# Fitting a minibinder to the loops of a NAC domain

How does a small protein hold on to a surface made mostly of loops? This site, on a NAC domain-containing protein from the olive family (Oleaceae), mixes exposed backbone with greasy and charged side chains. A partner has to cover the greasy parts while giving the polar groups something in exchange for the water they lose.

The target sequence is: MGSQYGHIIDLPIGYRFVPKDEELMEFYLAKKVRNGPIPLDVIKDVDAGEIYSKHPKTLVENVCDHEKSWYFFTHKNDGDVEEEKKTIRIVGDGIGFWRGLLVEDLIYNSNGDVFAFKTHWRYFEGPIIKGKRTNWTMEEYRLRNNASTSSNGNDQQAMEWVLVRMKKGRVYDCLF

The starting minibinder, 63 residues long, is: PLPVEILEVILTPNDDGSVDIRVRFRNGNKVLSLQARVDKPEEAEAKIKAFADHAARILDRVN

Backbone model:
């Protein structure tokens, strides 16, 4: 059963937060970047280093074996820009890795313009050569205009907010 | 936690007679979409009212 630590404050067990991609971008990520109003404690901040330092099950609170989704805001510094195009991201000292699809989904605003991108990742346990597929997946969302402060070269403005949706599938089936 | 606007209600019947209820709420500049399931279609109206109460509290807590 879902844990009370994994639920939005004041939601009964069985209620789920189910935002559309456009809603996540317009009313959560875009607001986060501009320090605007967002619903409190629905999406928490997690350090980027923490997300990629440990198994996803240790990152989320009170994990159940049935399907769950967890949402995070995270910053990515400009020192990690060169790694954004890779399809493999090592976790910890090689305890696992995220493998990504090469294709980004486009997210459109109400005017029909692309304003955000979504990438998809699956977690594997163990080293790259002998990794075992898991039911853990991750989606990363970033705004189109969320460039690393567009070349100003200022360190304080080089951070990029990203929204992460982490999921654990219900079954052992890990089809990619 | 008071007035929330309901922007969208979607009811999706399931083969076993249950109904999934998805509702999108708004309070000013904030939006929240929630889903739950009821065992019988006649329970849907009461469940949506309960959704609105919870959504109002969640949306009111920022600021």
């Amino acid at each position: 059963m879902g844990s009370q630590y994994g639920h939005i404050i004041d939601l009964p067990i069985g209620y789920r937060f189910v935002p559309k991609d456009e809603e996540l971008m317009e009313f959560y990520l875009a607001k986060k970047v501009r320090n605007g109003p967002i619903p409190l404690d629905v999406i928490k901040d997690v350090d980027a280093g923490e997300i990629y330092s440990k198994h996803p099950k240790t990152l989320v609170e009170n994990v159940c074996d049935h399907e769950k989704s967890w949402y995070f805001f995270t910053h990515k510094n400009d020192g990690d820009v060169e790694e954004e195009k890779k399809t493999i991201r090592i976790v910890g000292d090689g305890i696992g890795f995220w493998r990504g699809l090469l294709v980004e989904d486009l997210i459109y605003n109400s005017n029909g313009d692309v304003f955000a991108f979504k990438t998809h990742w699956r977690y594997f346990e163990g080293p790259i050569i002998k990794g075992k597929r898991t039911n853990w997946t991750m989606e990363e969302y970033r705004l189109r205009n969320n460039a690393s402060t567009s070349s100003n070269g200022n360190d304080q403005q080089a951070m990029e907010w990203v929204l992460v949706r982490m999921k654990k599938g219900r079954v052992y089936d890990c089809l990619f | 936690p008071l007035p929330v606007e309901i922007l969208e209600v979607i009811l999706t019947p399931n083969d076993d007679g249950s109904v999934d209820i998805r509702v999108r709420f708004r309070n000013g500049n904030k939006v929240l979409s929630l889903q739950a399931r009821v065992d019988k279609p006649e329970e849907a109206e009461a469940k949506i009212k309960a959704f609105a109460d919870h959504a109002a509290r969640i949306l009111d807590r920022v600021n």

The binder meets the target mainly through its third strand and its helix. Each variant is compared with the parent sequence, meaning the best design so far. All structures and outcomes here are computer predictions, not measurements.

## L34M

Binder L34, in the third strand, rests against target L11. Does a swap to methionine leave binding intact? No, it is predicted to impair it. The variant has no reliably modelled complex, but flexible methionine may fill this space less snugly than leucine.

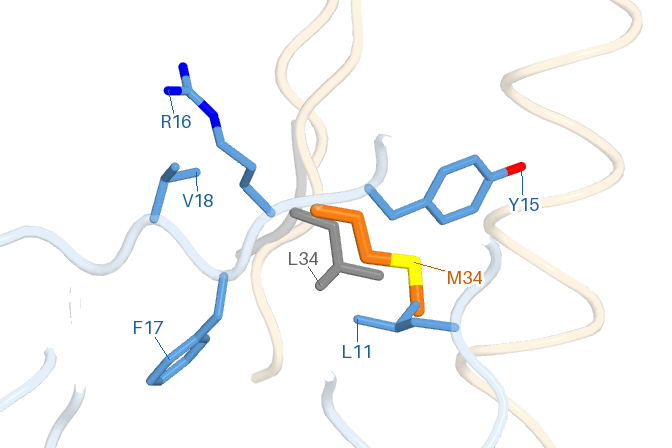
L34M overlaid on the parent's pose, with the old side chain gray, the new one orange and target residues, including L11 and F17, blue. These views use one predicted model apiece and draw its polar contacts as dashes; the description keeps to bonds found in a majority of the models.

## V31Y

On the same strand, V31 touches target E23 and F27, and its backbone hydrogen-bonds to target Y28. True or false: V31Y makes a weaker binder? True, by prediction. Where the variant sits is uncertain, though the tyrosine ring may be too bulky beside the target's helix.

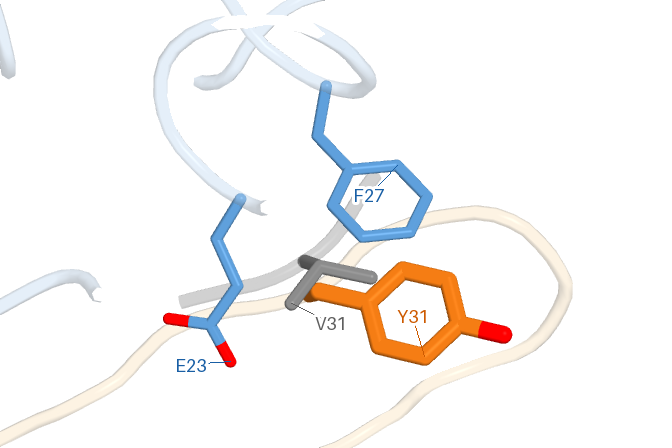
V31Y beside target E23 and F27.

## L34S

This swap puts a small, polar serine in place of the leucine that meets target L11. Would it be preferred over the parent sequence? No, the parent is expected to bind better. No clear docking emerges. Together with methionine, serine suggests that both leucine's greasiness and its shape matter.

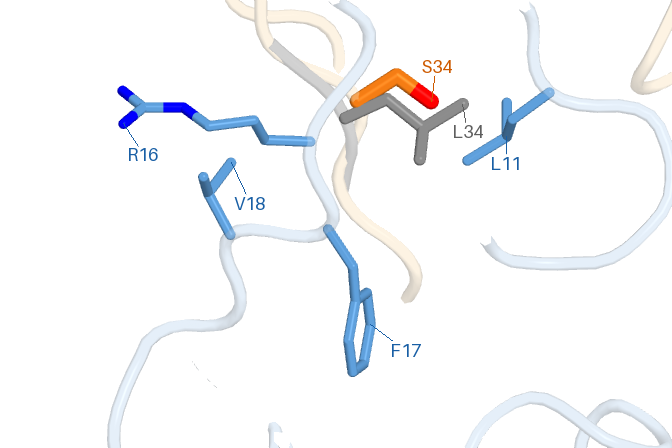
L34S on the parent's pose, near target L11 and F17.

## R61P

R61, in the binder's tail, leans on target L40. What's the verdict on proline here? Unfavorable: predicted binding is weaker. The new contacts are unknown, but proline restricts the backbone and lacks an amide hydrogen, which may keep the tail from following the target's loop.

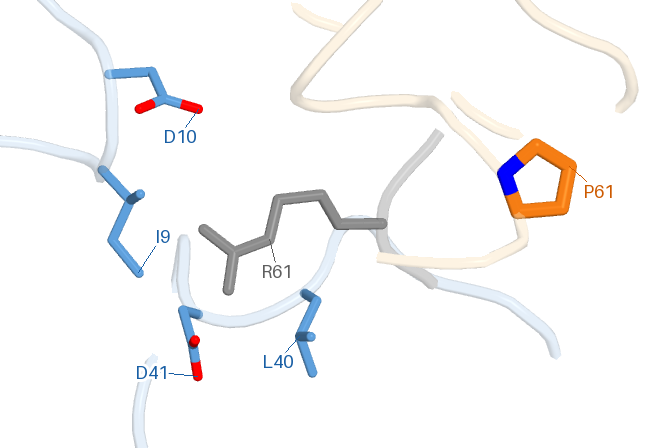
R61P on the parent's pose, near target D10 and L40.

## L32P

Third-strand L32 nestles against target F17. Can a proline variant out-bind the parent sequence? No, it falls short in the prediction, with no dependable placement. Proline probably distorts the strand as well as shrinking the side chain.

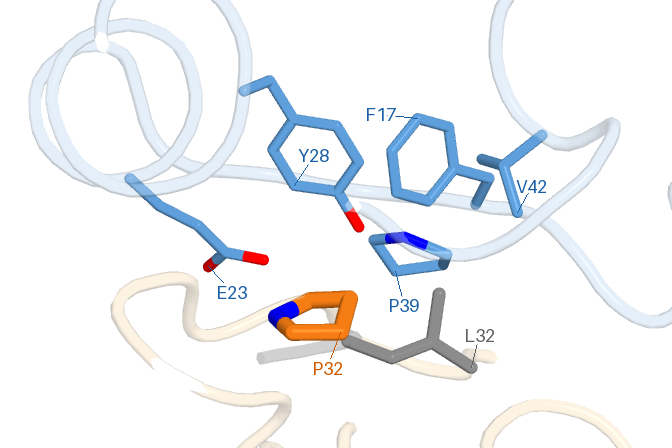
L32P on the parent's pose, near target F17 and Y28.

## Q35I

Binder Q35 pairs its strand backbone with that of target R16 and touches target V18. Does isoleucine here affect binding? It seems to: computed binding weakens. The complex is unresolved, but a side chain that branches right beside the backbone may fit this spot poorly.

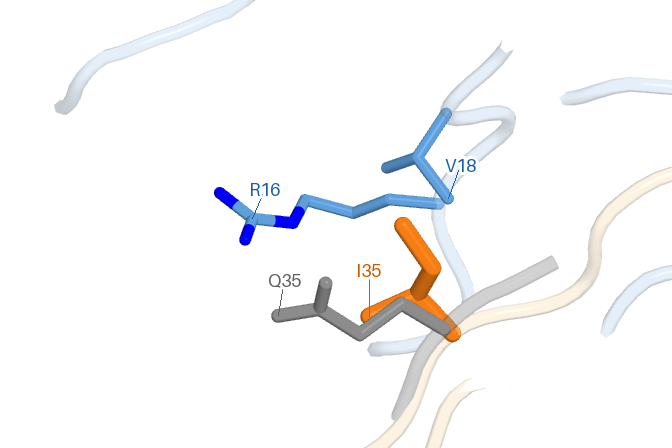
Q35I on the parent's pose, beside target R16 and V18.

## L32V

Valine shortens the binder leucine that contacts target F17 while keeping it hydrophobic. Does binding survive intact? No, it is predicted to suffer, and the binder's position becomes doubtful. Valine suits strands, so lost reach toward the ring is the likelier cause.

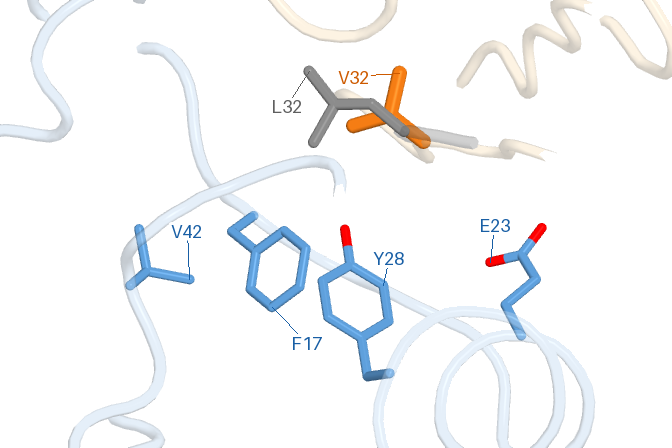
L32V among target F17, E23, Y28 and V42.

## V62L

In the binder's tail, V62 only grazes target I38 and L40. True or false: the larger leucine weakens binding? True, the modelled binding is weaker. There is no trustworthy structure for the variant, and such faint original contacts don't explain the loss.

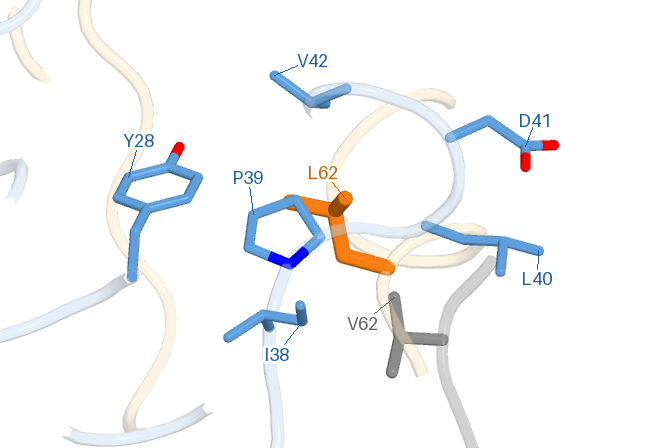
V62L on the parent's pose, near target I38, P39 and L40.

## L32W

Here the leucine facing target F17 becomes tryptophan, the largest side chain. Would this variant be the better choice? No, the prediction favors the parent sequence. With no settled pose to inspect, a reasonable guess is that the double ring overfills the space.

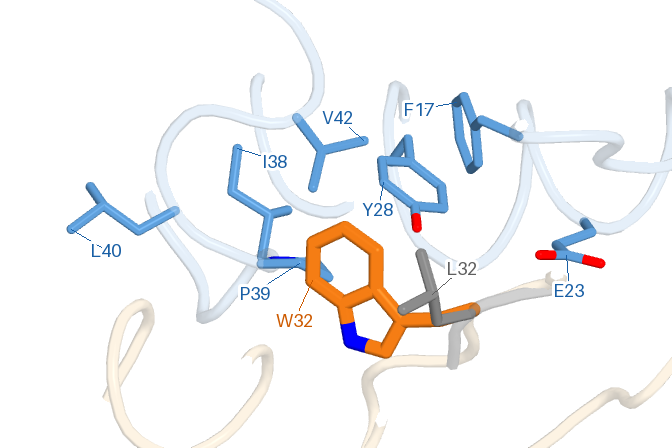
L32W on the parent's pose, near target F17, Y28 and V42.

## R24N

R24, in the binder's second strand, holds a positive charge close to the equally positive target K20. What's the verdict on neutral asparagine? Unfavorable: binding is computed to weaken, and no firm arrangement emerges. The starting contacts don't account for this, since removing a repulsion would ordinarily help.

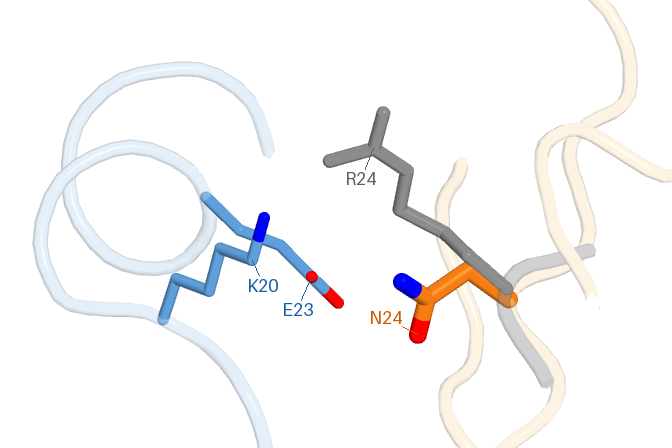
R24N on the parent's pose, beside target K20 and E23.

## S33H

S33, midway along the third strand, touches target V18 and pairs with its backbone. It also hydrogen-bonds to target E23 through both backbone and side chain. Can a histidine variant out-bind the parent sequence? No, it is predicted to fall short. Its contacts can't be assigned, but a ring probably cannot replace the small hydroxyl without crowding the paired backbones.

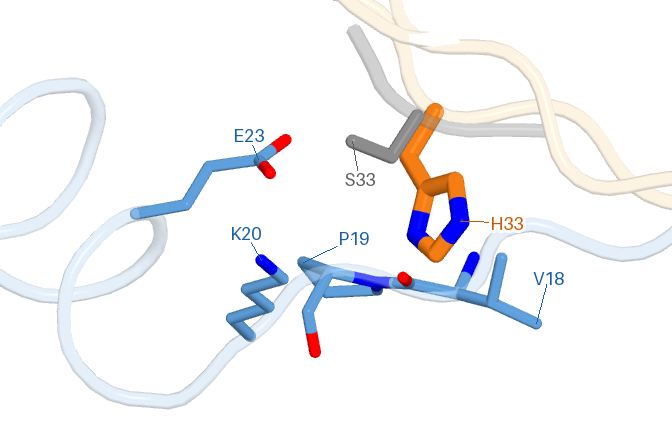
S33H on the parent's pose, near target V18 and E23.

## L59A

L59, on the binder's helix, lies against target P39. Does trimming it to alanine affect binding? Apparently so: predicted binding drops, and the docking is uncertain. Alanine may leave a gap, either against the target or within the binder.

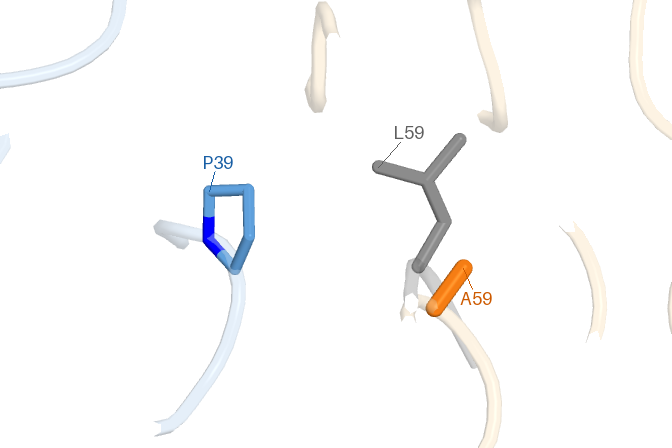
L59A on the parent's pose, beside target P39.

## F51V

Also on the helix, F51 contacts the ring of target Y15. Does valine leave binding intact? No, it is expected to impair it. No convincing complex results. Valine may be too short to reach the tyrosine, and its branching is a poor match for a helix.

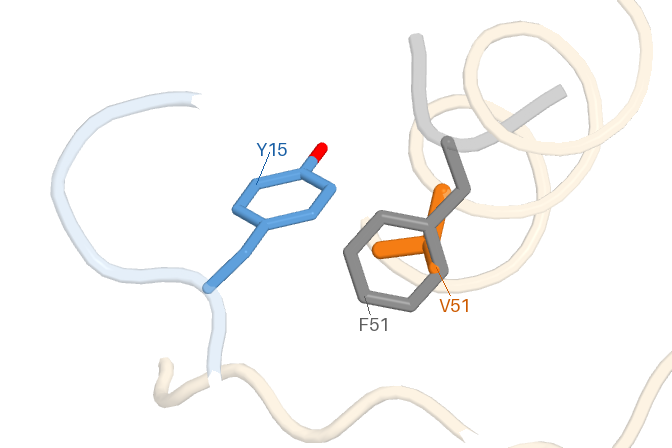
F51V beside target Y15.

## V31S

Serine replaces the binder valine that sits against target E23 and F27. True or false: this makes a weaker binder? True, according to the prediction, so the starting design remains the parent sequence. The variant's placement is unclear, but serine and tyrosine together suggest that this spot prefers a compact hydrophobic group.

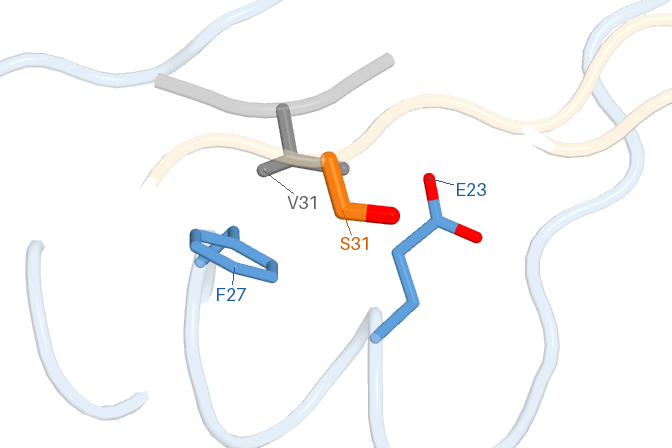
V31S beside target E23 and F27.

## K30G

K30, at the start of the third strand, lies across target I38 and P39. Glycine removes that side chain entirely. Would this variant be preferred over the parent sequence? Yes, it is predicted to bind far better, and it becomes the new parent.

G30 merely brushes target K31, and the larger changes come elsewhere. Binder R61 and N63 gain backbone-to-backbone hydrogen bonds with target L40 and I38, respectively, and the N63 side chain also bonds to the I38 backbone. Binder L59 loses contact with target P39. Removing the lysine plausibly clears room for the tail to run along this loop, though glycine's flexibility may also help.

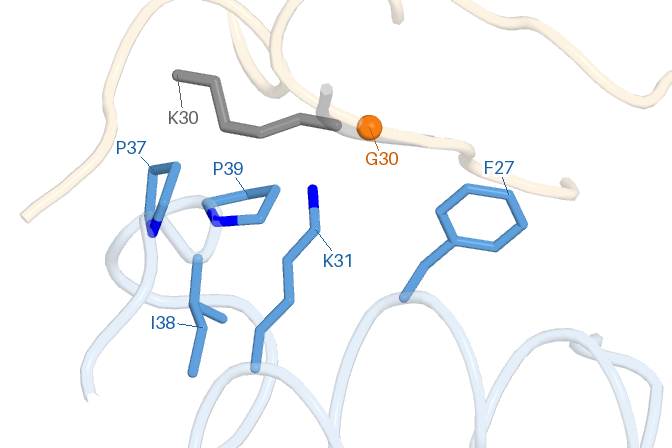
K30G among target F27, K31, P37, I38 and P39.

## F51M

With G30 in place, the helix phenylalanine that touches target Y15 becomes methionine. What's the verdict? Favorable: predicted binding is stronger, and the swap is carried forward.

M51 still meets target Y15, perhaps because it has the reach that valine lacks and adapts more easily than a ring. Meanwhile, binder R61 loses its packing and backbone bond with target L40, and the binder's N63 side chain lets go of target I38. The contacts alone therefore don't explain the gain.

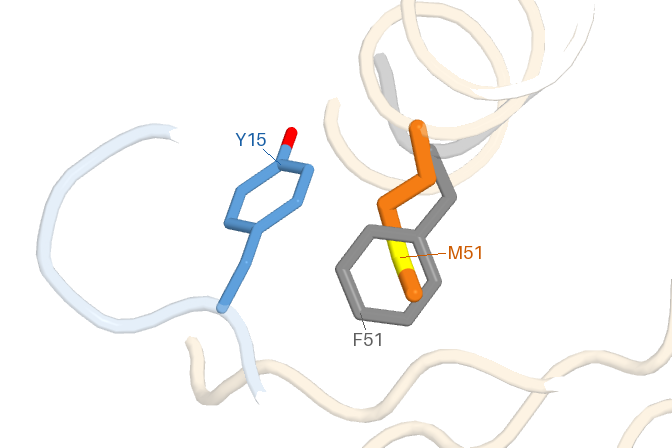
F51M beside target Y15.

## L32N

Asparagine puts a polar amide in place of the similarly sized leucine against target F17. Can this variant out-bind the parent sequence? No, it falls far short in the prediction, and L32 stays. No credible pose is found. Burying an amide against an aromatic ring probably costs hydrogen bonds to water with little in return.

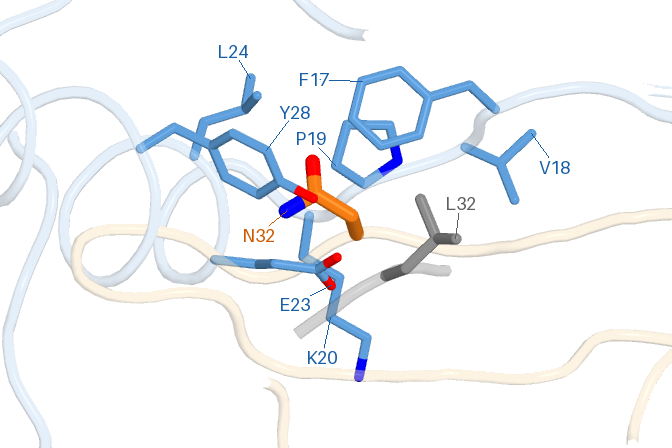
L32N on the parent's pose, near target F17, E23 and Y28.

## Q35F

Phenylalanine replaces the third-strand glutamine that touches target V18 and pairs with the backbone of target R16. Does this affect binding? It seems to: modelled binding improves, and the swap joins the parent sequence.

F35 keeps both contacts and now also presses against target R16. In the tail, R61 regains its backbone bond to target L40, while V62 loses a contact with target P39. A flat ring can lie along an arginine side chain, which may be what isoleucine cannot offer.

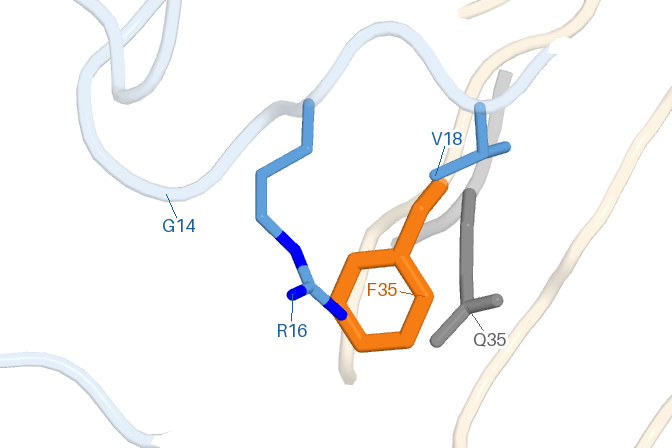
Q35F beside target G14, R16 and V18.

## What this target wants from a binder

The best design in the series combines K30G, F51M and Q35F. It has a confidently modelled interface and is predicted to bind far better than the start.

Its sequence is: PLPVEILEVILTPNDDGSVDIRVRFRNGNGVLSLFARVDKPEEAEAKIKAMADHAARILDRVN

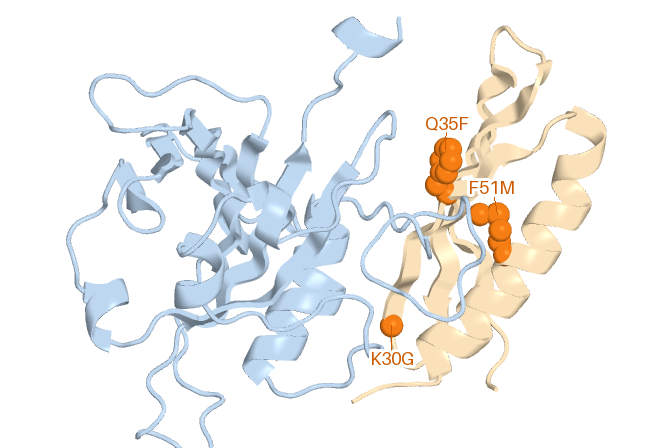
The whole final complex, with the target pale blue, the binder pale orange and the side chains that differ from the start as orange spheres.

The predictions favor a binder strand that pairs with the backbone of target R16 and V18 and carries closely fitted side chains. That means compact V31 against target F27, leucines at 32 and 34 against target F17 and L11, and small S33 bonding to target E23. Position 35 does best with an aromatic ring over target R16 and V18.

On the helix, the predictions favor a long, flexible hydrophobic residue at 51 against target Y15, alongside binder K47 and H54. Glycine is preferred at 30, probably because it lets the tail pair with the backbone of target I38 and L40. Binder R24 is worth keeping despite nearby target K20. In the final model it forms a salt bridge with target E23, while binder E8 forms one with that lysine.

The changes to avoid, on these predictions, are proline at 32 or 61, small polar residues at 31, 32 or 34, bulky rings at 31 through 33, and side chains that branch beside the backbone at 35 or 51. Trimming L59 also lowers predicted binding in the starting design, as do the mild-looking L32V, L34M and V62L, so hydrophobic side chains here appear to need the right shape as well.